Q: How does a small helical binder hold a site that mixes oily side chains with exposed backbone and scattered charges? The target is the twitching motility protein PilI from Propionivibrio, possibly just one domain of it, and the binder has 64 residues.

Target: MGQRGSLSQFQTYLANRLAGAGSQPAAGLLGVLSGEERWLLPLQDSGEVVPPPPLTAVPLTRPWFAGIANIRGDLYAVTDFAAFCGKEATPRSGSARLLLVGPRQGNNCALLVGRMLGLRNIADLTPTDSETPPHAWVGQTFSDKEGCTWRMLDVRQLMADEGFMSVGS

Starting binder: MSRRRKSELVRKLLEKAEAMDEEYKRTGVLDSELFDRVVTLIMYILNGRDSPPVVEEAEELLKQ

This is the structural model for those sequences.
């Protein structure tokens, strides 16, 4: 009852987020690997995913602030999401991607992540109990059928976070 | 604000940050408070926190 009620409550929350954004509800969740952690976000909260172009470093900023990207003439602030979470910096390997999270929300922000993990279906995930999340942008945790742990990323809360916005060192 | 205006303003703020860093490298002197404000304005504007007072502050800093 309670465990299944939590999944139902989350499914209702997700539907409301997607409807509130003024777009058709998306069927799936986008999986990303950041450091060694698996994150999920509603597909509707994601924009384009691109290989990282050369970044313009901004001097005297936090080491997790990767710099500014020019993507088709538009400038994006790029955050190394693993480094922002206190983990090792994301390797600039061939699997690294920029996840553009701004266009639907009117922002020009991108997350540098280690690898895209493709679409995930909420029906294949089981909510898990967890301690109080450390930040408002860390959402519900889940276990998949293979025993891996996933965390929901609330992009709106992330972009509102003062720590995320404070890029100067 | 429009995407074009946003990009133009951010490019100018970046140029200012680079100029301040170049001066710092030459002289060892940096107005840390001003520099922090310049980079914070870049982040605000790109993250959609671009109210008229924020834009006016950025434009005023660029006249300096």
């Amino acid at each position: 009852m309670g465990q299944r009620g939590s999944l139902s409550q989350f499914q209702t929350y997700l539907a409301n987020r997607l409807a509130g954004a003024g777009s058709q509800p998306a069927a799936g969740l986008l999986g990303v690997l950041s450091g060694e952690e698996r994150w999920l976000l509603p597909l509707q909260d994601s924009g384009e995913v691109v290989p990282p172009p050369p970044l313009t470093a901004v001097p005297l900023t936090r080491p997790w602030f990767a710099g500014i990207a020019n993507i088709r003439g538009d400038l994006y602030a790029v955050t190394d999401f693993a480094a922002f979470c206190g983990k090792e910096a994301t390797p600039r390997s061939g699997s690294a991607r920029l996840l553009l999270v701004g266009p639907r929300q009117g922002n020009n922000c991108a997350l540098l992540v280690g690898r895209m993990l493709g679409l995930r279906n909420i029906a294949d995930l089981t909510p898990t109990d967890s301690e109080t999340p450390p930040h408002a942008w860390v959402g519900q945790t889940f276990s998949d059928k293979e025993g891996c742990t996933w965390r929901m990323l609330d992009v709106r809360q992330l972009m509102a976070d003062e720590g995320f916005m404070s890029v100067g060192s | 604000m429009s995407r074009r205006r946003k990009s133009e303003l951010v490019r100018k703020l970046l140029e200012k940050a680079e100029a301040m860093d170049e001066e710092y490298k030459r002289t060892g002197v940096l107005d840390s408070e001003l520099f922090d404000r310049v980079v914070t304005l870049i982040m605000y504007i790109l993250n959609g926190r671009d109210s008229p007072p924020v834009v006016e502050e950025a434009e005023e800093l660029l006249k300096q």

A: It has to cover the oily parts while giving buried polar groups a partner. Every structure and outcome here is predicted, and none is measured.

Q: The first round changes binder valine 10 to phenylalanine, leucine 14 to alanine and phenylalanine 35 to isoleucine. These touch target Leu75, Ile68 and the Pro59–Leu60 pair, respectively. Does this compromise binding?

A: No, it is predicted to match the start, which remains the current lead. Ala14 and Ile35 give up target Ile68 and Pro59, but Phe10 reaches both Ile68 and Leu75, perhaps compensating.

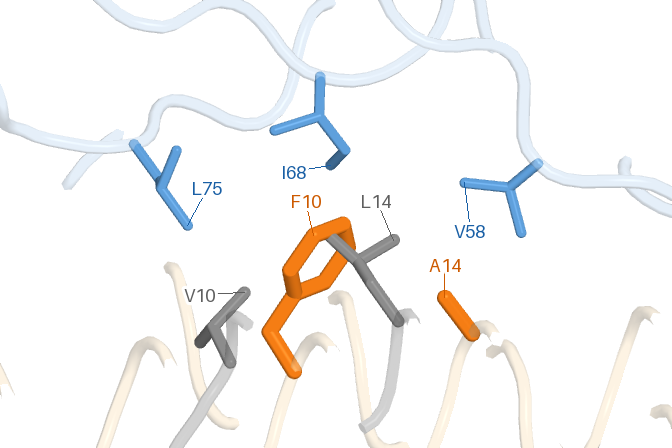
Valine 10 to phenylalanine and leucine 14 to alanine near target Ile68 and Leu75, with old side chains gray, new ones orange and target residues blue. Throughout, dashed lines are the polar contacts of just the one model drawn; only those that persist from model to model count as bonds in the text.

Q: Do arginine 3 to asparagine, alanine 17 to glycine and asparagine 47 to arginine improve binding? Arg3 forms a salt bridge with target Asp74, Ala17 grazes Pro59, and Asn47 meets Met159 and Met165.

A: No, predicted binding is worse, with no reliable placement on the target. Lost charge pairing or a glycine-loosened helix could contribute, but the effects are inseparable.

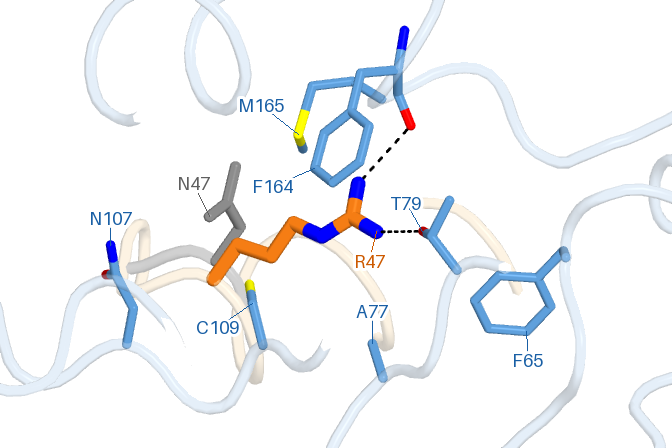
Asparagine 47 to arginine near target Cys109, Phe164 and Met165.

Q: Leu14 rests against target Ile68. Would leucine 14 to threonine mature affinity?

A: No, predicted affinity erodes, and the binder's position becomes uncertain. Ile68 probably needs nonpolar cover, which Phe10 may supply in the earlier alanine variant.

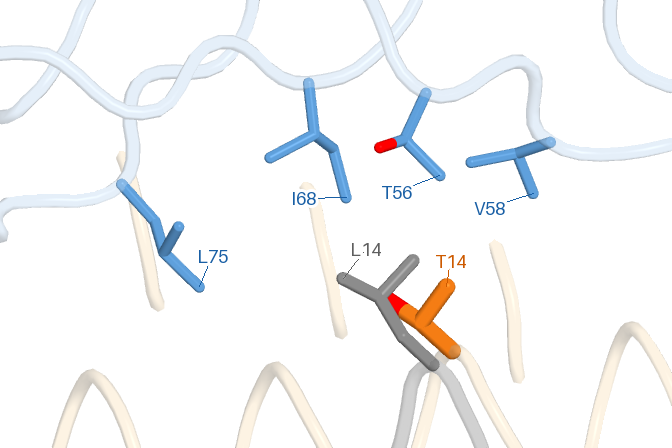
Leucine 14 to threonine near target Val58, Ile68 and Leu75.

Q: Tyr44 lies on target Met165. Which way does tyrosine 44 to tryptophan shift affinity?

A: Sharply upward in the prediction, making this the current lead. Trp44 keeps that partner, and its broader ring plausibly covers the flexible methionine better. Elsewhere, binder Arg3 and Ser7 gain hydrogen bonds while Asn47 and Arg49 each lose one.

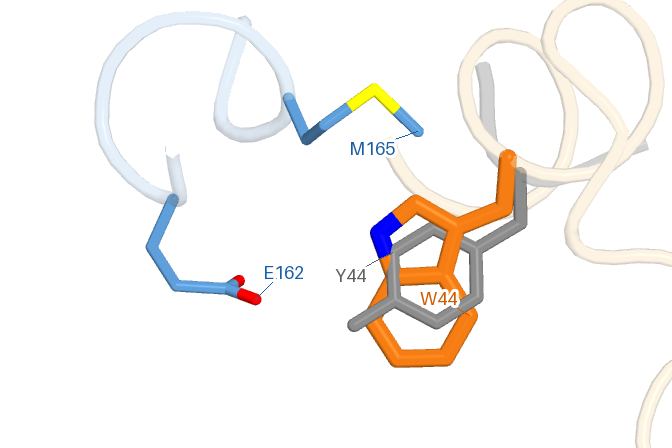
Tyrosine 44 to tryptophan beside target Glu162 and Met165.

Q: Met43 nestles among target Phe65, Phe164, Met165 and Val167. Is the effect of methionine 43 to lysine positive, negative or null?

A: Negative, as computed. Lys43 finds no stable partner and the binder shifts. Burying a charge in this oily pocket is probably too costly.

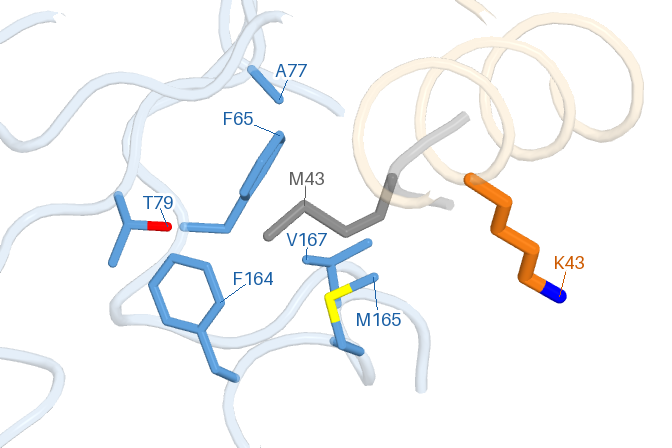
Methionine 43 to lysine among target Phe65, Phe164, Met165 and Val167.

Q: Should I worry about arginine 3 to valine, leucine 46 to valine and asparagine 47 to glutamate? Arg3 contacts target Asp74, Tyr76 and Asn108; Leu46 contacts Leu75 through Ala77 and Asn108; Asn47 contacts Cys109, Met159 and Met165.

A: Yes, binding is predicted to worsen greatly, and no dependable arrangement emerges. Lost hydrogen bonds, shorter reach and a charge beside methionines are all possible causes.

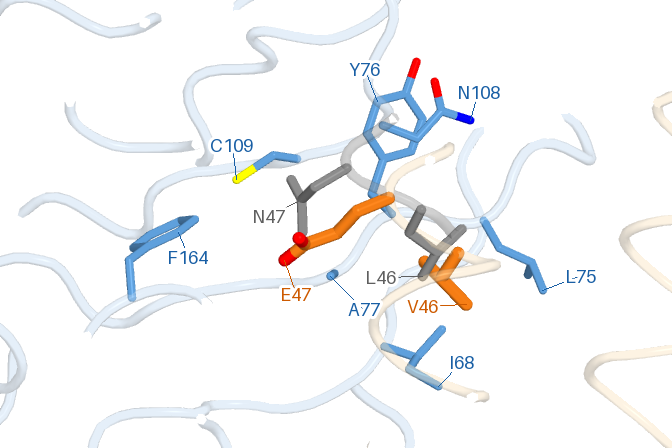
Leucine 46 to valine and asparagine 47 to glutamate near target Leu75, Ala77, Asn108 and Cys109.

Q: Do arginine 3 to tyrosine, valine 39 to leucine and methionine 43 to serine compromise binding? Arg3 and Met43 have the partners just described, and Val39 touches target Val58, Thr61 and Val167.

A: Yes, severely, by prediction. Tyr3 touches target Asp74 without arginine's hydrogen bonds, and Leu39 only skims the surface. Ser43 bonds to the Met165 backbone but loses both phenylalanines. An emptied pocket would fit the lysine result, though the blame may be shared.

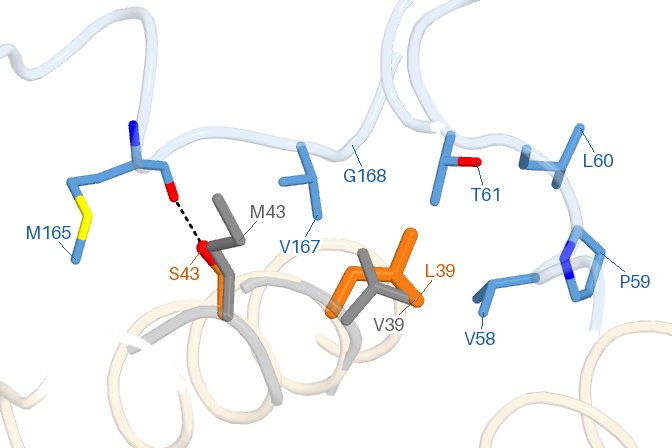
Methionine 43 to serine and valine 39 to leucine near target Thr61, Met165 and Val167.

Q: Do lysine 6 to tyrosine, glutamate 18 to leucine and phenylalanine 35 to arginine strengthen binding? Lys6 hydrogen-bonds to the target's Gly106 backbone, Glu18 brushes Thr56, and Phe35 covers Pro59 and Leu60.

A: No, modelled binding weakens. Leu18 reaches target Pro59 and Arg35 bonds to its backbone, but Tyr6 has no lasting contact. The gains may not repay the lost Gly106 bond and aromatic cover.

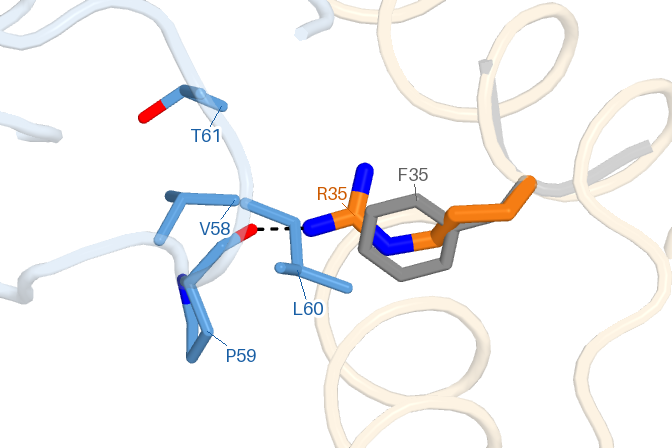
Phenylalanine 35 to arginine beside target Pro59 and Leu60.

Q: Leu30, in a binder loop, hardly reaches target Leu60. Is leucine 30 to phenylalanine affinity-maturing?

A: No, predicted affinity falls steeply. Phe30 does settle against Leu60, while distant binder Leu46 loses target Leu75 and Tyr76. The contacts don't clearly explain so large a drop.

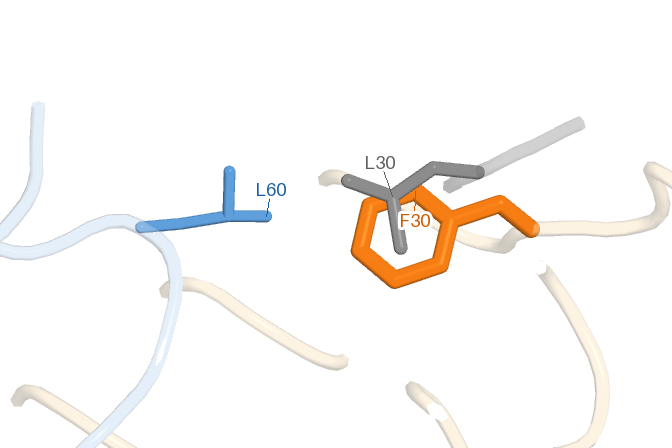
Leucine 30 to phenylalanine beside target Leu60.

Q: Phe35 covers target Pro59 and Leu60. Where does phenylalanine 35 to tyrosine send affinity?

A: Far upward, as predicted, and this becomes the current lead, retaining Trp44. Tyr35 keeps both contacts and hydrogen-bonds to the Pro59 backbone, while Trp44 gains a bond to the target's Met165 backbone. Tyrosine probably succeeds by combining phenylalanine's ring with the bond that arginine offers.

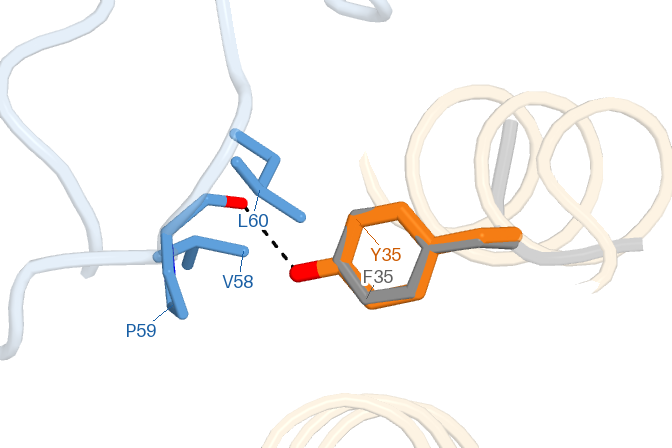
Phenylalanine 35 to tyrosine beside target Val58, Pro59 and Leu60.

Q: Ser7 now just brushes target Gly73 and Leu75. Is serine 7 to asparagine positive, negative or null?

A: About null in the prediction, so the current lead stays. Asn7 bonds to both backbones and to target Asp74, but these bonds may merely replace ones to water.

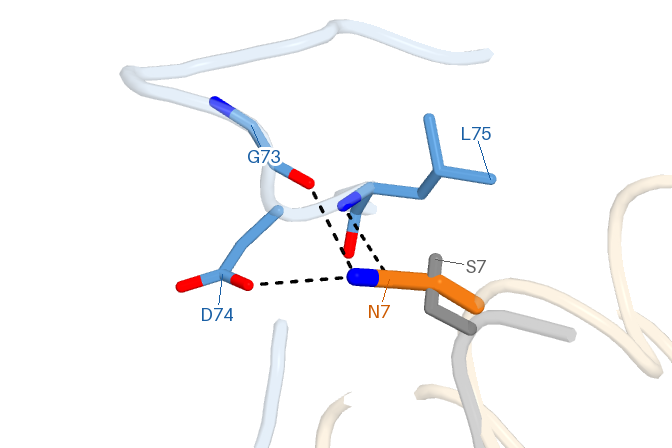
Serine 7 to asparagine near target Gly73, Asp74 and Leu75.

Q: Might serine 7 to leucine, aspartate 21 to tyrosine and threonine 40 to asparagine wreck binding? Ser7 makes those light contacts, Asp21 touches target Pro59, and Thr40 skims Met165 through Gly168.

A: No, they are predicted to enhance it, and all three join the current lead. Leu7 meets target Leu75, Tyr21 covers Pro59 and Leu60, and Asn40 bonds to the Val167 and Gly168 backbone. Each seems suited to its surroundings, but none can be credited alone.

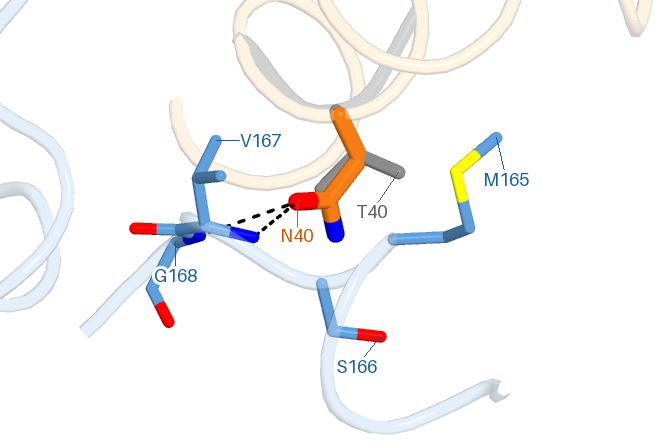
Threonine 40 to asparagine near target Ser166, Val167 and Gly168.

Q: Leu46 touches target Leu75, Ala77 and Asn108, sharing a backbone hydrogen bond with Asn108. Does leucine 46 to glutamate compromise binding?

A: No, it roughly matches the current lead in the prediction and is not kept. Glu46 loses only Leu75, which binder Val10 picks up. The backbone bond survives and may matter more than side-chain oiliness.

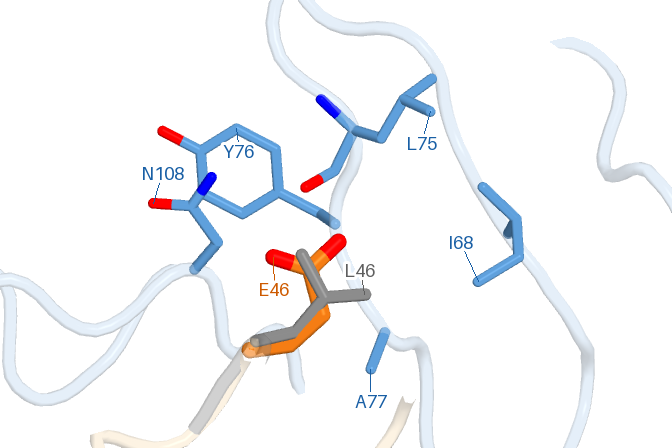
Leucine 46 to glutamate near target Leu75, Ala77 and Asn108.

Q: Do valine 39 to isoleucine, asparagine 47 to arginine and arginine 49 to tyrosine improve binding? Val39 touches target Thr61 and Val167, and Asn47 touches Cys109, Met159 and Met165. Arg49 pairs with Glu162 and contacts Ala160 and Met165.

A: No, computed binding is worse. Ile39 adds target Val58 and Arg47 bonds to the Met159 backbone, but Tyr49 holds nothing steadily. The lost salt bridge is one suspect; Arg47, present in an earlier setback, is another.

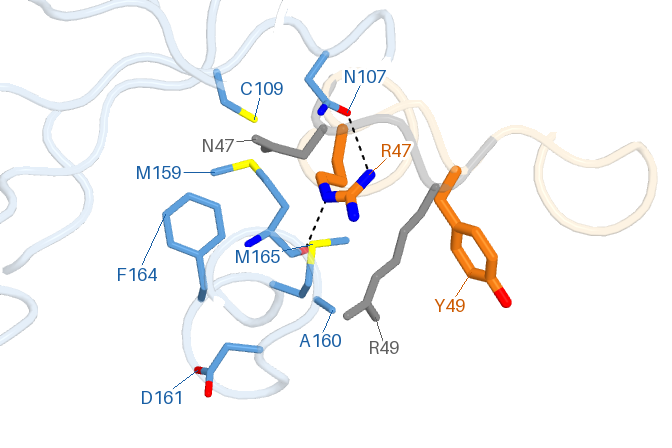
Asparagine 47 to arginine and arginine 49 to tyrosine near target Met159, Ala160 and Met165.

Q: Arg11 leans on target Leu75. Would arginine 11 to alanine mature affinity?

A: No, predicted affinity stays about flat, and the current lead stands. Ala11 loses the contact, which may be redundant with binder Leu7 and Leu46 also there.

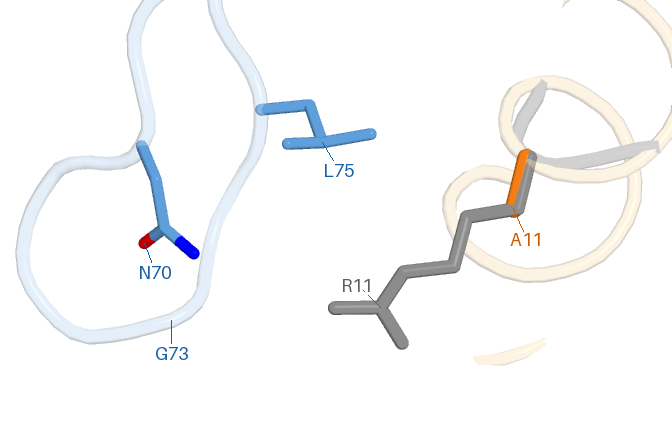
Arginine 11 to alanine near target Asn70, Gly73 and Leu75.

Q: Lys6 hydrogen-bonds to target Asn108 and the Gly106 backbone. Which way does lysine 6 to arginine move affinity?

A: Neither way appreciably, as modelled, so it is not kept. Arg6 loses Asn108 but holds Gly106, suggesting that either long donor serves.

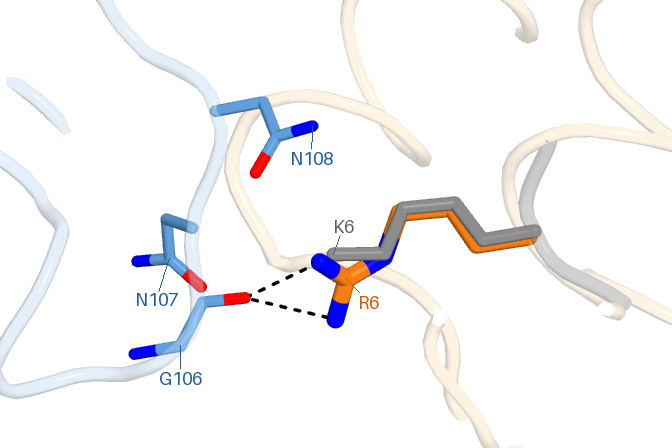
Lysine 6 to arginine near target Gly106, Asn107 and Asn108.

Q: Which design is best overall?

A: The one carrying Leu7, Tyr21, Tyr35, Asn40 and Trp44. Its predicted binding is far better than the start's, with a confidently modelled interface.

Final binder: MSRRRKLELVRKLLEKAEAMYEEYKRTGVLDSELYDRVVNLIMWILNGRDSPPVVEEAEELLKQ

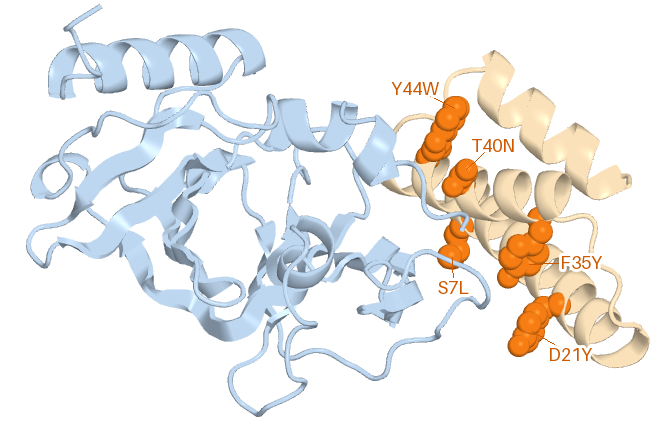
The final complex, with the target pale blue, the binder pale orange and side chains that differ from the start as orange spheres.

Q: What does this target want from a binder?

A: The predictions most clearly favor aromatics that can also hydrogen-bond to backbone: Tyr35 at target Pro59 and Leu60, and Trp44 at Met165. They also favor Met43 in the pocket lined by target Phe65 and Phe164, and Leu14 over Ile68. Leu7, Tyr21 and Asn40 are supported as a group.

Around the edges, they favor lysine or arginine at binder position 6 and, less certainly, Arg3 and Arg49 opposite target Asp74 and Glu162. Binder positions 11 and 46 tolerate the single substitutions tried. The predictions argue against charge at 43, threonine at 14 and phenylalanine at 30, and against assuming that an added contact means tighter binding.